# Side-chain changes in a minibinder against a bS18 acetyltransferase

The target was [ribosomal protein bS18]-alanine N-acetyltransferase from Betaproteobacteria.

Target sequence: MTVRNLNVTDIPQLMALDAATNSHPWDISHWQHSLKADICLGIDGETGLSAFTVAMKMADEAELLLIAVAPALQGRGFGQHIFNTLTEKLANNGSRSLFLEVRESNRQARRFYESAGFAETGIRPAYYPAANGTGREDALIFAMMIGKA

Starting binder sequence: MLSEKEYEEIKKRFEKYQEEFGKLSKDIGFIVLQRVANFYFRSTGITRYLDFDEMKELFKRVSEEVEFE

The two are predicted to dock like this:
């Protein structure tokens, strides 16, 4: 299970996995931007990407923007493995804290983040369009310390 | 409501981001501006997260002074 840096040639596979796992998939221009500006890691599989993650750095902070595992491979340690690789890379590059925002309704992601060491630190009320298409739902803010204190 | 100092610091950080990575579309610009604002507020020692209406107002104001793709 080898983690590698992604580049623009990976966009078709990224968009396919993103569409399968994200209620609001990124369009091609967003992927083009993040592959230029952000840390983008992936794990190859037989028929496409098994997993990917994207993080943005700013100063000694980072923000986890996306993490995804192919639906058939969920619950088998791919998410934890790519997340551990991401946090090691971020810490080695000087990041000391990692943040993320997740919609309140995404219980699977929330459980993953809590088990990975995040704690809820904030909320943006009614921030996201609801996943069911009606109304809005909260964004929860999670944080964890990484790297040397 | 953002103070003038807060607005100017957030705008400056967003402009620096665009200098490094190029002008952004408005959709991506909104997302990046949110992240820039988060980083700014965390740097001040009092964590603040703008709600959606506040983010829309910040983006509208930045859009009047900063060019997008």
């Amino acid at each position: 299970m080898t983690v590698r840096n992604l580049n623009v040639t990976d966009i078709p596979q990224l968009m396919a996995l993103d569409a399968a796992t994200n209620s609001h998939p990124w369009d091609i221009s967003h992927w083009q931007h993040s592959l230029k500006a952000d840390i983008c890691l992936g794990i190859d599989g037989e028929t496409g990407l098994s997993a990917f993650t994207v993080a943005m750095k700013m100063a000694d902070e980072a923000e986890l923007l996306l993490i995804a595992v192919a639906p058939a491979l969920q619950g088998r340690g791919f998410g934890q493995h790519i997340f551990n690789t991401l946090t090691e890379k971020l810490a080695n590059n000087g990041s000391r804290s990692l943040f993320l925002e997740v919609r309140e309704s995404n219980r699977q992601a929330r459980r993953f983040y809590e088990s990975a060491g995040f704690a809820e630190t904030g909320i943006r009320p009614a921030y996201y369009p609801a996943a069911n298409g009606t109304g809005r739902e909260d964004a929860l803010i999670f944080a964890m310390m990484i790297g040397k204190a | 409501m953002l103070s003038e100092k807060e607005y100017e610091e957030i705008k400056k950080r967003f402009e620096k981001y665009q200098e490094e990575f190029g002008k952004l579309s408005k959709d991506i610009g909104f997302i990046v501006l949110q992240r820039v604002a988060n980083f700014y507020f965390r740097s001040t020692g009092i964590t603040r997260y703008l709600d959606f209406d506040e983010m829309k107002e910040l983006f509208k104001r930045v859009s009047e002074e900063v060019e997008f793709e």

All structures and binding effects described here were computed, and none was measured.

## Step 1: phenylalanine in place of Leu50

With phenylalanine in place of the binder's Leu50, predicted binding was about the same, and the starting design remained the incumbent. This loop position hydrogen-bonded to target Arg124 through its backbone, an interaction that both side chains allowed.

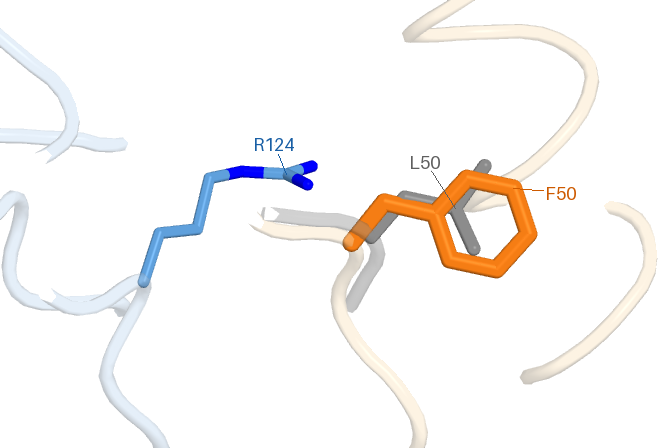
Phenylalanine (orange) in place of Leu50 (gray), beside target Arg124 (blue). These views use one predicted model apiece and draw its polar contacts as dashes; only those that persist from model to model count as bonds in the text.

## Step 2: phenylalanine in place of Tyr17, proline in place of Asp51

Phenylalanine in place of Tyr17, with proline in place of Asp51, made predicted binding far weaker. In the binder's first helix, Phe17 still lay against target His33 and Met56 but lacked the hydroxyl that had hydrogen-bonded to His33. In the loop, Pro51 lost a glancing contact with target Tyr127. Either change could have been responsible.

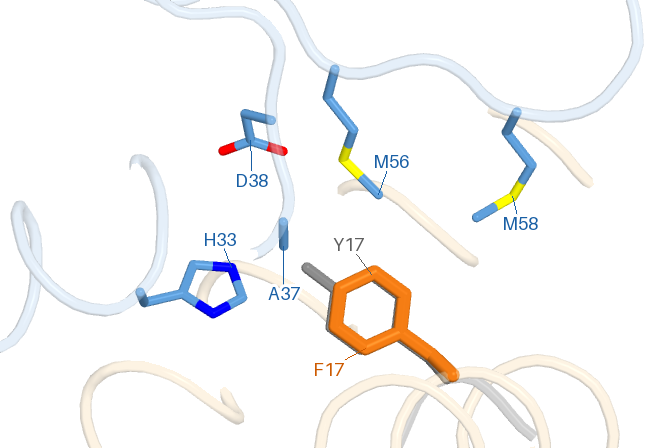
Phenylalanine in place of Tyr17, near target His33 and Met56.

## Step 3: arginine in place of Tyr49

The variant with arginine in place of Tyr49 was predicted to bind better and became the incumbent. The loop tyrosine had rested on target Arg124 and Ile141. Arginine gave up Ile141 but formed a salt bridge with target Glu101, which in this design may have outweighed repulsion from the nearby Arg124.

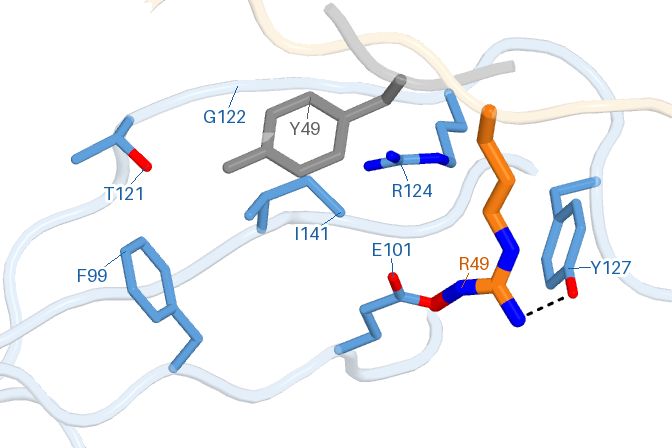
Arginine in place of Tyr49, near target Glu101, Arg124 and Ile141.

## Step 4: isoleucine in place of Tyr17, arginine in place of Phe39

Predicted affinity decreased sharply with isoleucine in place of Tyr17 and arginine in place of Phe39. Both original rings had touched target Met56, with Phe39, in the binder's second helix, also covering Met58 and neighbouring strand residues. The variant could not be placed reliably on the target, leaving no new contacts to interpret.

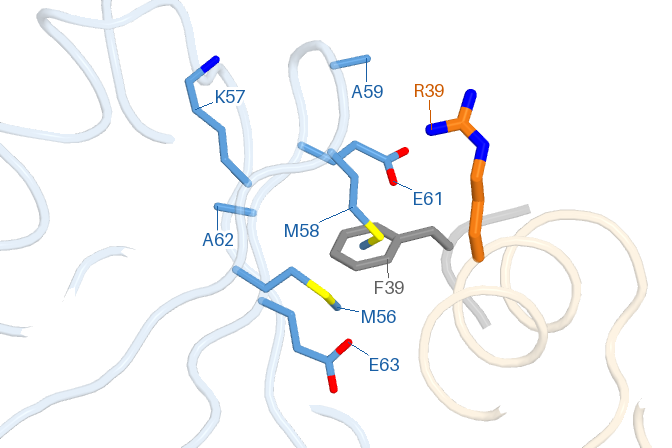
Arginine in place of Phe39, near target Met56, Met58 and Glu61.

## Step 5: phenylalanine in place of Arg42

Phenylalanine in place of Arg42 gave stronger predicted binding and was carried forward. From the second helix, arginine had formed a salt bridge with target Glu63 and touched Phe99. The new ring lay against target Glu61, Ser97, Phe99 and Ala143, suggesting that covering this partly nonpolar strand surface was worth more than the charge pair.

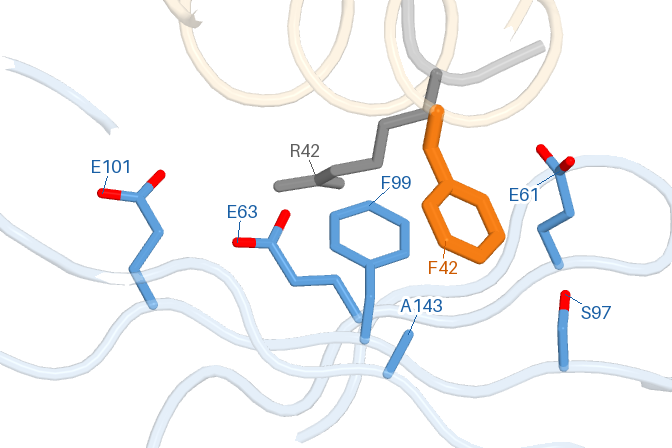
Phenylalanine in place of Arg42, among target Glu61, Ser97, Phe99 and Ala143.

## Step 6: glutamate in place of Leu24, alanine in place of Phe39

Combining glutamate in place of Leu24 with alanine in place of Phe39 scored far below the incumbent. Loop position 24 lost only a marginal contact with target His33. Phe39, however, had spanned target Met56 to Met58, Glu61 to Glu63, and Phe99, whereas alanine reached just Met58 and Phe99. The missing ring was the likelier cause, although it was not isolated.

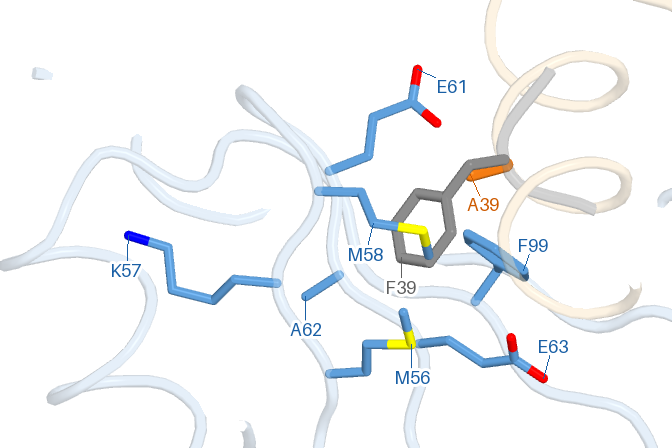
Alanine in place of Phe39, facing target Met56, Met58 and Phe99.

## Step 7: glutamate in place of Gln34

Predicted affinity hardly moved with glutamate in place of Gln34, and the incumbent stood. This second-helix position kept its hydrogen bond to target Tyr127 and gained a salt bridge with Arg124. Losses elsewhere, including the hydrogen bond from binder Asn38 to that same arginine, may have cancelled the benefit.

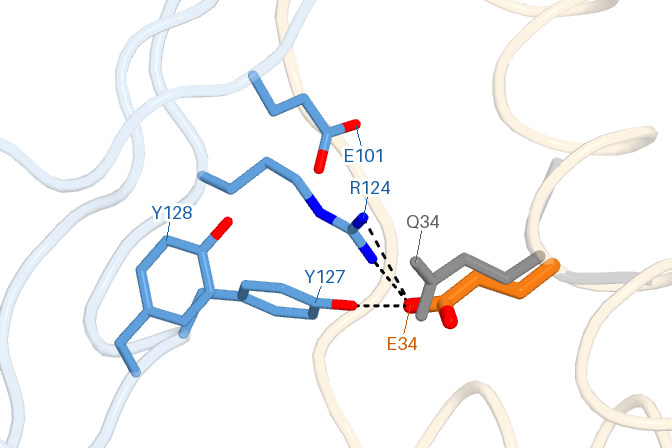
Glutamate in place of Gln34, near target Arg124 and Tyr127.

## Step 8: lysine in place of Thr44

Lysine in place of Thr44 scored about level with the incumbent and was not adopted at this step. Neither side chain made a lasting contact with the target from this site on the second helix.

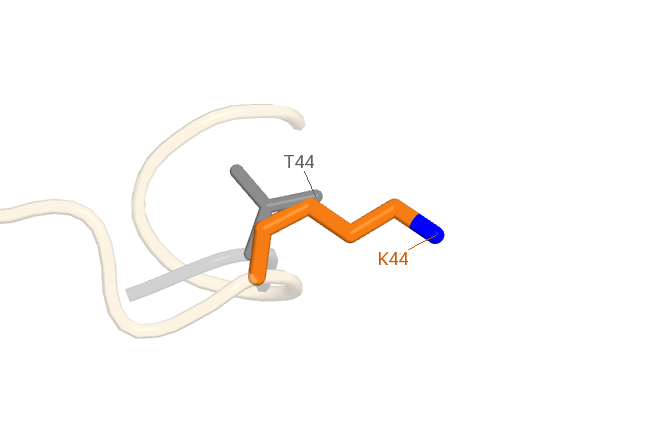
Lysine in place of Thr44, with no target residue close enough to draw.

## Step 9: tyrosine in place of Phe39

With tyrosine in place of Phe39, the design was predicted to bind far worse. Tyrosine kept much of the packing and added hydrogen bonds to the target backbone at Met56 and Glu63. Yet binder Thr47 and Arg49 lost their backbone hydrogen bonds with target Ile123. Accommodating the hydroxyl may have shifted the binder enough to loosen its loop.

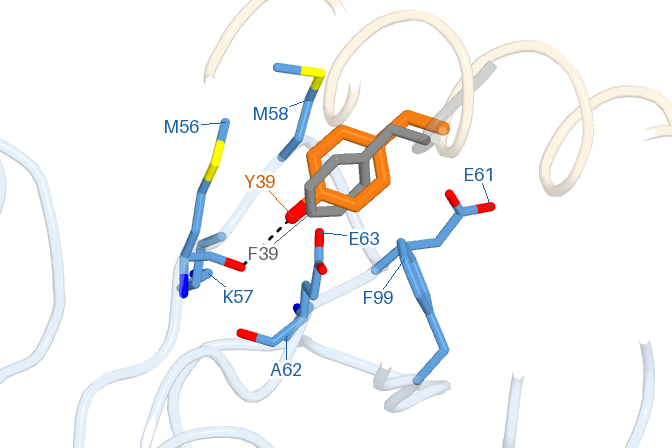
Tyrosine in place of Phe39, beside target Met56, Met58 and Glu63.

## Step 10: methionine in place of Asn38 and Phe39

Methionine in place of both Asn38 and Phe39 greatly decreased predicted affinity. Asn38, on the second helix, had hydrogen-bonded to target Glu101 and Arg124, whereas methionine merely pressed against these charged residues. Met39 reached most of the ring's former partners, but with a flexible chain. The binder loop again lost its bonds to target Ile123, and the two changes could not be separated.

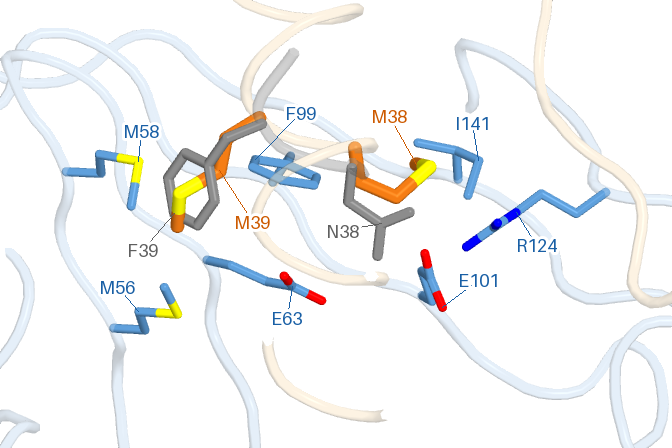
Methionine in place of Asn38 and Phe39, near target Met56, Phe99, Glu101 and Arg124.

## Step 11: leucine in place of Asp51

Predicted binding was far weaker with leucine in place of Asp51. The aspartate had leaned on target Pro125, and the variant gave no dependable bound arrangement. That modest contact did not explain so large a loss, though aspartate may have helped to shape the binder loop.

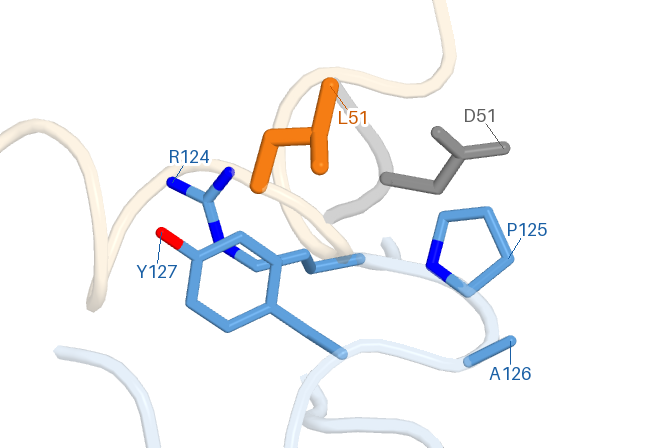
Leucine in place of Asp51, overlaid on the earlier design's pose near target Pro125 and Ala126.

## Step 12: isoleucine in place of Arg35

Isoleucine in place of Arg35 scored far below the incumbent. It preserved the second helix's contacts with target Met56 and Leu65 but could not hydrogen-bond to His30. The site appeared to need arginine's polar tip as well as its hydrocarbon stem.

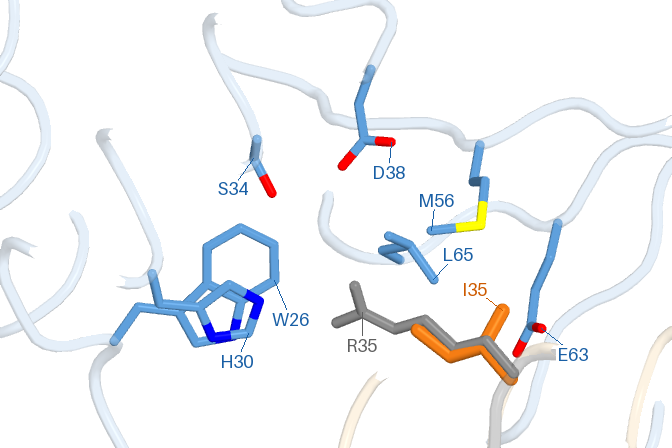
Isoleucine in place of Arg35, near target His30, Met56 and Leu65.

## Step 13: glutamate in place of Ile28, histidine in place of Phe52

A design with glutamate in place of Ile28 and histidine in place of Phe52 was predicted to bind much worse. Ile28, in the second helix, had nestled against target His30 and His33, while glutamate only grazed Ser29 and His33. Phe52, in the third helix, had contacted target Tyr127 and Arg136, while histidine just brushed Arg136. Both more polar replacements shed packing, so both may have contributed.

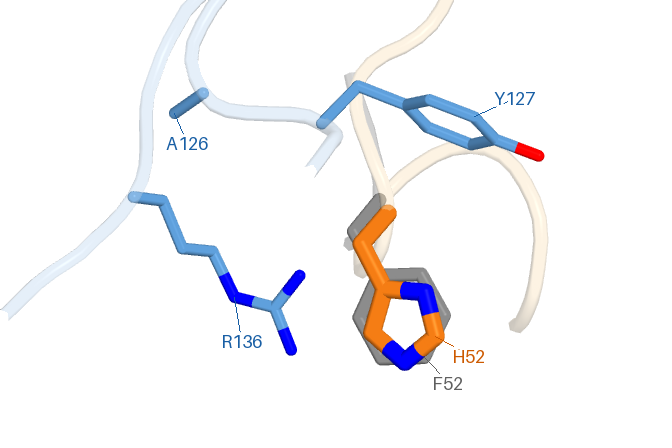
Histidine in place of Phe52, near target Tyr127 and Arg136.

## Step 14: arginine in place of Asn38, methionine in place of Phe39

Predicted affinity decreased with arginine in place of Asn38 and methionine in place of Phe39. Arg38 formed salt bridges with target Glu63 and Glu101 but lacked the hydrogen bond to Arg124, and Met39 again kept most of the ring's contacts. The loss was smaller than in step 10, suggesting that these acidic target residues suited arginine better than methionine.

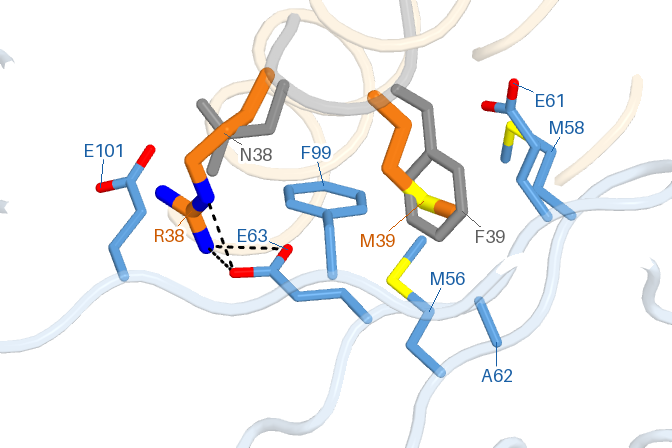
Arginine in place of Asn38 and methionine in place of Phe39, near target Met56, Glu63 and Glu101.

## Step 15: histidine in place of Ile28

Histidine in place of Ile28 left predicted binding much weaker. It still touched target His30 and His33, so its own contacts did not explain the result, although binder Met55 parted from target Tyr127. A branched, nonpolar side chain may have fitted against the target helix better than a polar ring.

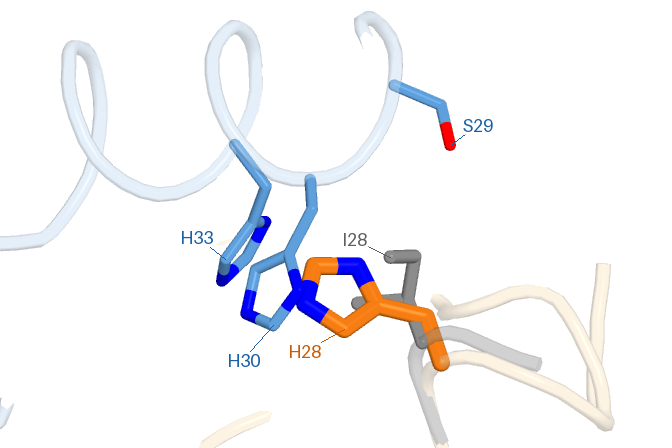
Histidine in place of Ile28, beside target Ser29, His30 and His33.

## Step 16: serine in place of Tyr17, tyrosine in place of Arg48

Serine in place of Tyr17, paired with tyrosine in place of Arg48, scored far below the incumbent. The short serine no longer held target His33 or Met56, and loop position 48 lost its contact with target Pro125. The backbone bonds to target Ile123 also disappeared. Neither change could be blamed alone.

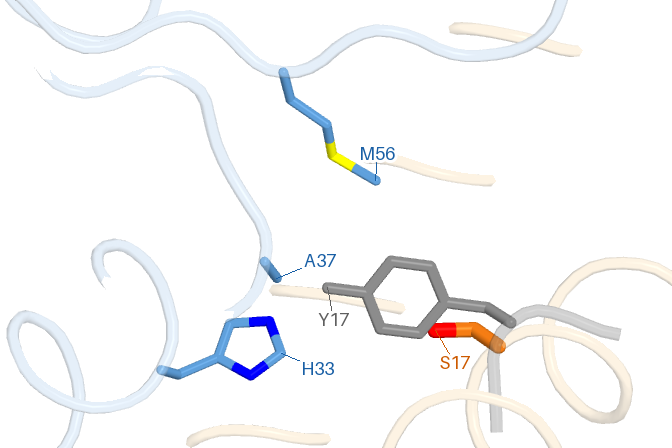
Serine in place of Tyr17, near target His33, Ala37 and Met56.

## Step 17: lysine in place of Thr44, tyrosine in place of Arg49

With lysine in place of Thr44 and tyrosine in place of Arg49, predicted affinity increased, and both changes were kept. Lys44 made no steady contact. Like arginine, Tyr49 bonded to the backbone of target Ile123 and rested on Arg124 and Ile141, but it put no positive charge beside Arg124. New hydrogen bonds joined binder Gln34, Asn38 and Phe52 to target Glu101, Glu63 and Ala126, respectively.

Lysine alone had made little difference in step 8, which pointed to the tyrosine, although a joint effect remained possible. The reversal of step 3 may have reflected context: in the incumbent carrying Phe42, Arg49 no longer had its salt bridge with target Glu101 to offset the repulsion.

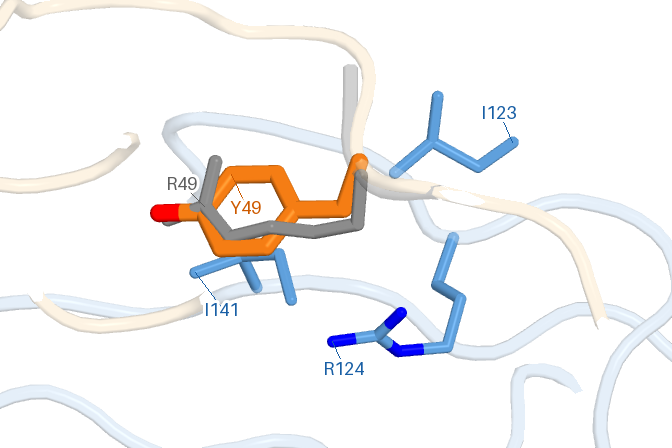
Tyrosine in place of Arg49, beside target Ile123, Arg124 and Ile141.

## The final design: phenylalanine in place of Arg42, lysine in place of Thr44

The variant from step 17 ranked highest in the series. It differed from the starting design only at positions 42 and 44, yet was predicted to bind far better, with a confidently modelled interface.

Final binder sequence: MLSEKEYEEIKKRFEKYQEEFGKLSKDIGFIVLQRVANFYFFSKGITRYLDFDEMKELFKRVSEEVEFE

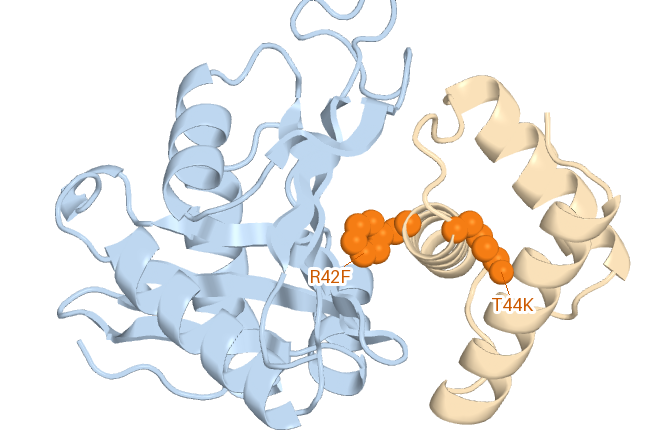
The final complex, with the target pale blue, the binder pale orange and the changed side chains, Phe42 and Lys44, as orange spheres.

The predictions favored an interface centred on the binder's second helix, with phenylalanines at 39 and 42 covering the target strands around Met56, Met58 and Phe99. Beside them, they favored hydrogen-bonding side chains: glutamine or glutamate at 34 for target Tyr127, Arg35 for target His30, and Asn38 for target Glu101 and Arg124. Nonpolar Ile28 and aromatic Tyr17 met the target helix at His33. Binder residues 47 to 52 made backbone hydrogen bonds along target Ile123 to Ala126, with aspartate preferred at 51, an aromatic ring retained at 52 and, once Phe42 was present, tyrosine at 49.

Binder positions 44 and 50 tolerated the replacements tried. The predictions argued against altering Phe39, making position 28 polar, removing the polar groups at 35, 38 or 51, and placing an uncompensated positive charge beside target Arg124. Added salt bridges or hydrogen bonds brought no predicted gain when the binder loop lost backbone pairing with target Ile123.